# Substitutions in an antibody Fv against a pyridoxamine 5'-phosphate oxidase domain protein

The target is a pyridoxamine 5'-phosphate oxidase N-terminal domain-containing protein from the Terrabacteria group, and the sequence here may be just one domain of it. Its site spans several strands, a helix and neighbouring loops.

Target sequence: MSYTFNDPAIQNFLADGTRTGHLAYTASDGRPLTVPIWFVVDGDRLAFNTGATTAKARAMQRDPRVALCVDLQEPPYGFVTVQGAVELSDDLSEVARIAAACGGRYMGADRAEEFGARNGVPGELVVWITPTKVIAQLDATA

Starting antibody Fv: VH: QVQLQESGAELVRPGASVKLSCKASGYKSTFTFTNWVKQRPGQGLEWIGNIFLKDDDTNYNQKFKDKATLTVDKSSNTAYIQLSSPTSEDSAVYYCTRRHNYGEYWGQGTTLTVSA VL: DIQLTQSPALMSASPGEKVTMTCSASSSISFVYWYQQKPRSSPKPWIYLTSKLASGVPARFSGSGSGTSYSLTISSMEAEDAATYYCQQQGYARLTFGGGTKLELK

In silico complex, binder last:
């Protein structure tokens, strides 16, 4: 099955509930690295926050290629992998906006403002992932 | 609205050092590179190098490492390129660019003419 | 360093013709970017991340490719498409431009 990022089935899978993303990126020495992240769908992109001084931030600034995998822990064990390129910004209005969105998604809508204020501060970045390819199997048991 | 405003055209004698500028407006991020690109009349685009606005980290095309010096003034959001010992080979249009999530923003270019 | 070779260096097309130009990389890369440049103007972002059209670019343009072979296609040539097109790639904070393809109206 060939999907695009803007396919409603893909958008709904990525936005549903509190499914964390497993971000893959390239270390400066070429090693593959992966970490869990909180993320949101932000229009035709994915977005998350990270600290500006983290090794992850500098690695992605130098090599913008990433993949994000979201999967189910129960039948039908579906998954979506979004391959793409990142852009990083320390624009505080955008950092705060995405911090509030992530906090609202994962900790509850009533805490979005709290997380925006806590994590939307100098020293933090927003990272956007522009999708280039989607690999998905919404029912991995079929 | 993001804009990159480059300094005006320059006419210099060989050997007279010159410094060109690129001021960004409407652009709030410092976590970005400013790239410099050279284009001689009737020729293609050559990447000179870039500078990271937040920490002044620089990368140079080896061809230009002894010709160009890149600096940035974070408080004015202005990037600079200084060309040492200009010759007629340095006569060109010099562009600055910054990559953004929908592509790149380009300045209008600065024409440098080096004449005897 | 990655080298990008654009071909052909010069081509012409009549209105309505399909146009395809190529950008070949000396080793495998993940994306190419395309720029359109008209005389006395700065290059304009045209196609980014291999296949995505920049804002305001007509739908008759498309980009494709992977690995070492990439292309820009115009499904039906129009007079305003006459320009020089450059491909570009990004490595570890470094950029490389192709030599350009000049497209003329026949």

The site centres on the target's strand from A85 to S89 and the following loop residues, D90 and D91, with Q61 on the helix nearby. Binder residues carry HC for heavy chain or LC for light chain, and numbering runs sequentially along each chain, without an antibody scheme.

All structures and changes in binding here come from computation, not from measurement. Each candidate is built on the working design, the best one so far, and compared with it.

## LC K52F

In mutant LC K52F, predicted target binding is greatly diminished. The lysine, in CDR-L2, rests against target T130 and hydrogen bonds to the backbone of P131. Phenylalanine has no side-chain donor, which may account for the loss, but the candidate yields no reliable pose to confirm this. The lysine stays.

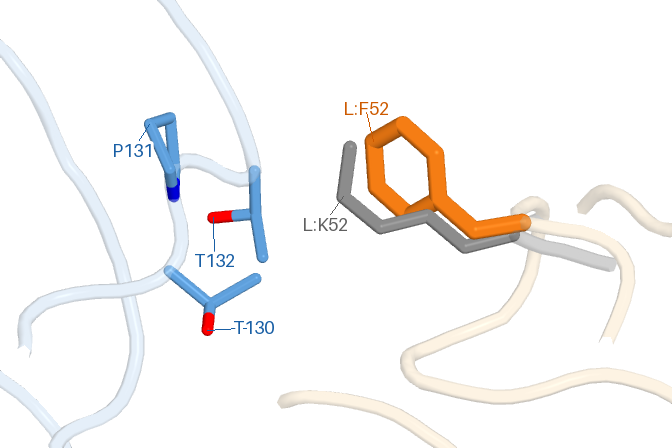
LC K52F laid onto the earlier design's pose, with the old side chain in gray, the new one in orange and target T130, P131 and T132 in blue. The close-ups each come from a single predicted structure, whose polar contacts are dashed; the text follows the consensus of the predictions, so the two can differ.

## HC S29R

Against the working design, HC S29R is predicted to make a much poorer binder. This CDR-H1 serine touches target S89 and hydrogen bonds to both the backbone and side chain of D90. Arginine might seem a natural partner for aspartate, yet it is probably too long to reproduce the close bonds of a small hydroxyl. Its own contacts cannot be modelled with confidence, and the serine is kept.

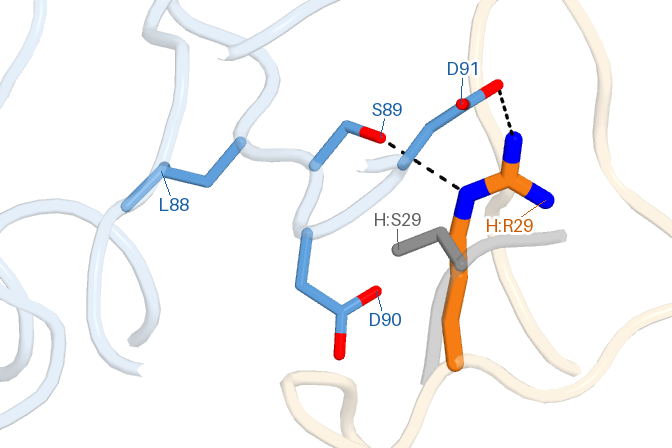
HC S29R beside target L88, S89, D90 and D91.

## HC F31W

The HC F31W variant outperforms the working design in predicted binding. The CDR-H1 phenylalanine lies against target Q61, L88 and L125. Tryptophan keeps those contacts and also reaches A52 and D90, suggesting that this partly hydrophobic patch has room for a larger ring. HC F31W is carried forward.

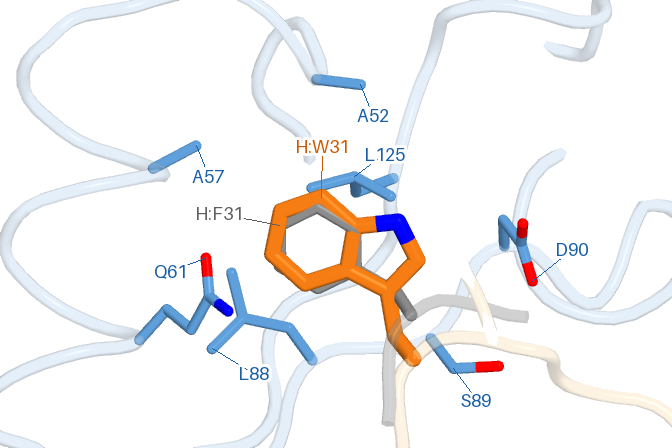
HC F31W among target A52, Q61, L88, D90 and L125.

## LC L49W

With LC L49W, computed binding falls steeply. The CDR-L2 leucine sits against target A85, T130 and T132. These short side chains plausibly form a close-fitting surface that cannot accommodate an indole ring, although the candidate has no dependable pose to show a clash. The working design retains leucine.

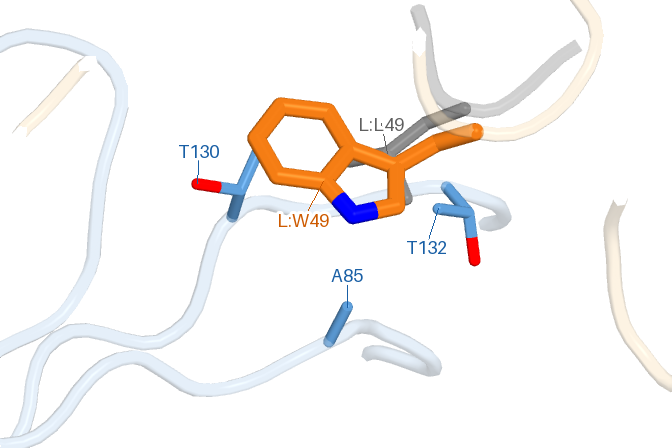
LC L49W with target A85, T130 and T132.

## LC F31H + LC Y92S

LC F31H + LC Y92S is expected to leave the Fv a far poorer binder. In the working design, LC F31 in CDR-L1 contacts target R65, A85 and T132, while LC Y92 in CDR-L3 contacts target R62. Both replacements are smaller and more polar, so lost packing is a reasonable guess. The pose is uncertain, however, and neither substitution can be blamed alone. Both are dropped.

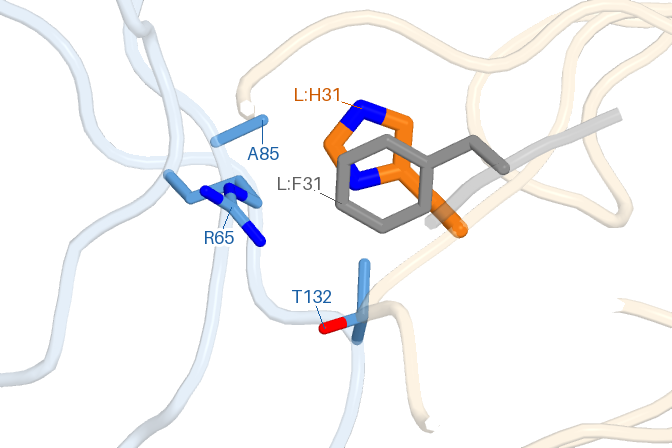
LC F31H near target R65, A85 and T132.

## LC F31Y + LC Y92T

The modelled binding of LC F31Y + LC Y92T falls far short of the working design's. Tyrosine at LC 31 keeps the contact with target A85 but loses R65 and T132, and threonine at LC 92 only grazes target R62. The added hydroxyl may displace the ring, or threonine may be too short, and this candidate cannot separate the two effects. Neither substitution is kept.

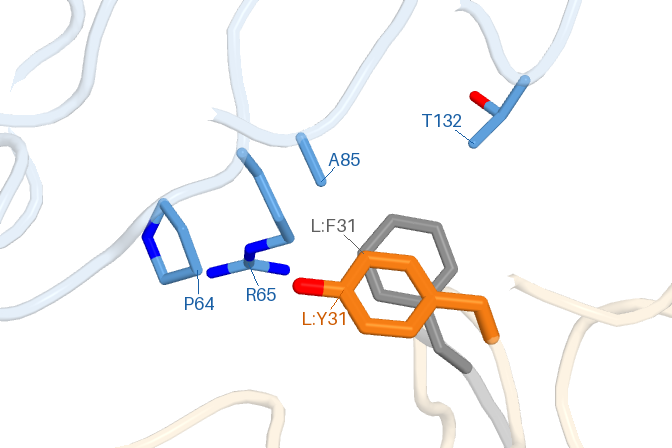
LC F31Y near target P64, R65, A85 and T132.

## LC Y92W

In mutant LC Y92W, predicted binding is essentially preserved. Tryptophan holds the tyrosine's contact with target R62 and adds Q61. Elsewhere, HC F52 loses target Q61 and LC F31 loses target T132, so gains and losses may cancel. The working design is unchanged.

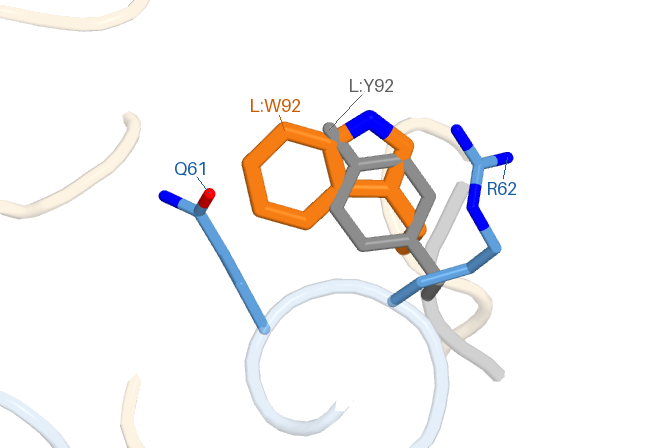
LC Y92W beside target Q61 and R62.

## HC G103L

Against the working design, HC G103L is predicted to make a better binder. Neither glycine nor leucine at this CDR-H3 position touches the target steadily, so direct contacts do not explain the gain.

The changes lie elsewhere. HC Y102 gains a hydrogen bond to the backbone of target A85. HC W31 picks up target S89 and trades its packing against D90 for a backbone hydrogen bond, while HC S29 stops packing against target S89 and HC F52 leaves target Q61. Replacing a flexible glycine may steady the loop in a useful shape. HC G103L is carried forward.

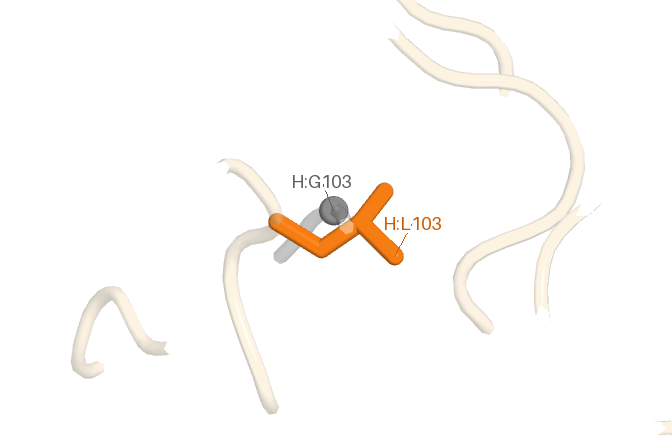
HC G103L, with no target residue near enough to be drawn.

## LC Y92L

The LC Y92L variant's computed binding parallels that of the working design. The tyrosine now lies against target Q61 and R62, whereas leucine only brushes R62. Meanwhile HC S29 regains its packing with target S89, and HC F52 with target Q61. Since tryptophan is also tolerated, the exact shape of a large side chain here seems to matter little. Tyrosine remains.

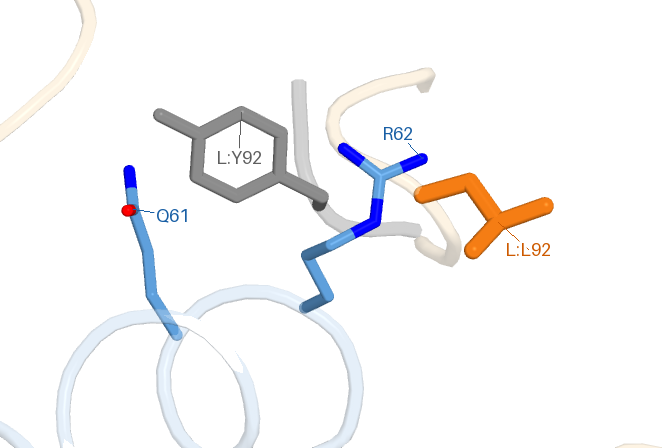
LC Y92L beside target Q61 and R62.

## HC Y102I

With HC Y102I, predicted target binding is enhanced. The CDR-H3 tyrosine lies across target A85, V86, E87 and T130, with hydrogen bonds to the T130 side chain and the backbones of A85, E87, W128 and T130. Isoleucine keeps only the packing against A85 and the bond from its own backbone to E87. Elsewhere, HC S29 gains packing with target S89, and LC L49 with target T132.

The contacts alone do not readily explain this gain. Perhaps the tyrosine's bonds barely repay the cost of shedding water, while a compact, branched residue lets its neighbours settle. HC Y102I joins the working design.

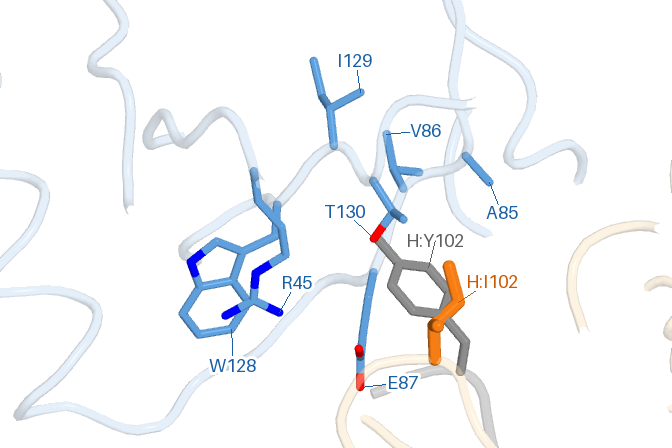
HC Y102I with target A85, V86, E87, W128 and T130.

## HC S29K + HC W31M

HC S29K + HC W31M is predicted to give a much weaker binder. Lysine scarcely reaches target S89 and D90, both of which the serine hydrogen bonds to. Methionine keeps target L125, touches D90 and makes a backbone hydrogen bond to Q61, but gives up the tryptophan's packing with Q61, L88 and S89 and its backbone bond to D90.

Nearby, HC T30 loses its bonds to target D90, and HC K28 leaves target D91. New helix contacts from HC F33 and HC F52 apparently do not compensate. Either substitution could contribute, and both are discarded.

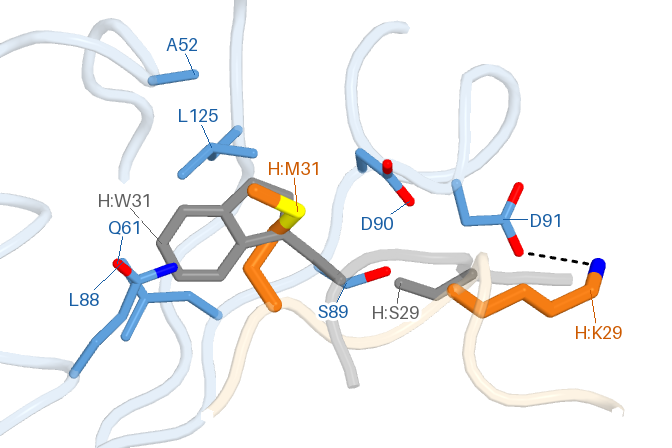
HC S29K + HC W31M with target Q61, L88, S89, D90, D91 and L125.

## HC N101D

The HC N101D variant roughly matches the working design in expected binding. Both residues hydrogen bond to target E87 through their backbone, which may be why the swap matters little. Aspartate also brings a negative charge close to that glutamate, with no clear net penalty. Asparagine is retained.

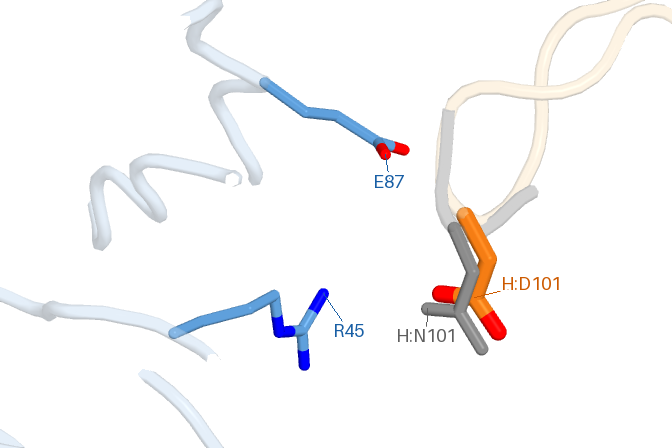
HC N101D near target R45 and E87.

## HC S29A

In mutant HC S29A, modelled binding is sharply diminished. Alanine lacks the hydroxyl, loses the hydrogen bonds to target S89 and D90, and makes only a glancing contact with D90. The pose shifts: HC K28 and HC T30 release the target's loop, while HC W31 and HC F33 gain contacts on its helix.

Because alanine fares badly just as arginine does, excess bulk cannot be the whole explanation. The serine's hydrogen bonds probably hold this stretch of CDR-H1 in place, and it stays.

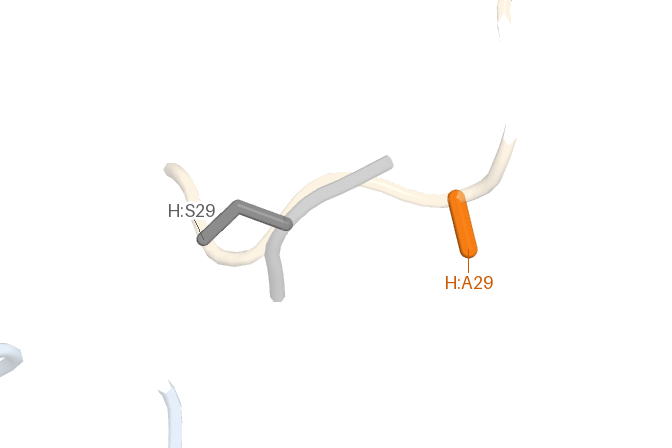
HC S29A with the old binder laid onto the new pose and no target residue near enough to be drawn.

## HC W31Y + HC F33R

Against the working design, HC W31Y + HC F33R is predicted to make a better binder. Tyrosine keeps the tryptophan's packing with target Q61, L88 and L125. It gives up S89 and the backbone bond to D90, but touches A52 and hydrogen bonds to its backbone. Arginine at HC 33 lies against target Q61, which the phenylalanine hardly reaches.

Elsewhere, HC R99 gains contact with target E87, HC S29 loses its hydrogen bond to target S89, and LC Y92 leaves target R62. A ring tipped with a hydroxyl and a long, flexible neighbour may both suit this partly polar patch, but the credit belongs to the pair. Both are carried forward.

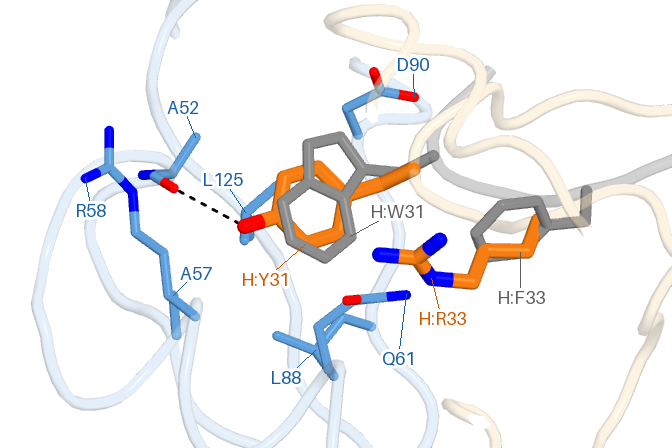
HC W31Y + HC F33R among target A52, R58, Q61, L88 and L125.

## The resulting design

The best design overall carries HC F31Y + HC F33R + HC Y102I + HC G103L, with the light chain unchanged. Its predicted binding is far better than that of the starting Fv, and its interface is modelled with confidence.

Final sequence: VH: QVQLQESGAELVRPGASVKLSCKASGYKSTYTRTNWVKQRPGQGLEWIGNIFLKDDDTNYNQKFKDKATLTVDKSSNTAYIQLSSPTSEDSAVYYCTRRHNILEYWGQGTTLTVSA VL: DIQLTQSPALMSASPGEKVTMTCSASSSISFVYWYQQKPRSSPKPWIYLTSKLASGVPARFSGSGSGTSYSLTISSMEAEDAATYYCQQQGYARLTFGGGTKLELK

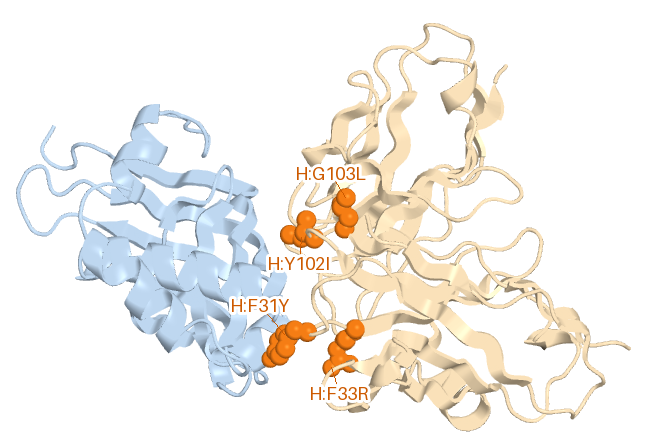
The whole final complex, with the target in pale blue, the binder in pale orange and side chains that differ from the start as orange spheres.

## What this target wants from a binder

The predictions favor a polar grip on target D90, made of hydrogen bonds from HC S29 and HC T30 and a salt bridge from HC K54. Beside it, they favor an aromatic ring at HC 31 against target Q61, L88 and L125: tryptophan over phenylalanine, and better still tyrosine paired with arginine at HC 33.

Along the target's strand, HC 101 and HC 102 bond to E87 through their backbones. Isoleucine is preferred to tyrosine at HC 102, and leucine to glycine at HC 103, even without a direct contact. On the light chain, the predictions favor keeping LC L49 and LC K52 against the target's T130 to T132 stretch, and probably LC F31 against target R65 and A85.

Tryptophan or leucine at LC 92 and aspartate at HC 101 bring no clear predicted gain. The changes to avoid are removing the serine at HC 29, placing bulky aromatics at LC 49 or LC 52, and making LC 31 more polar while shrinking LC 92.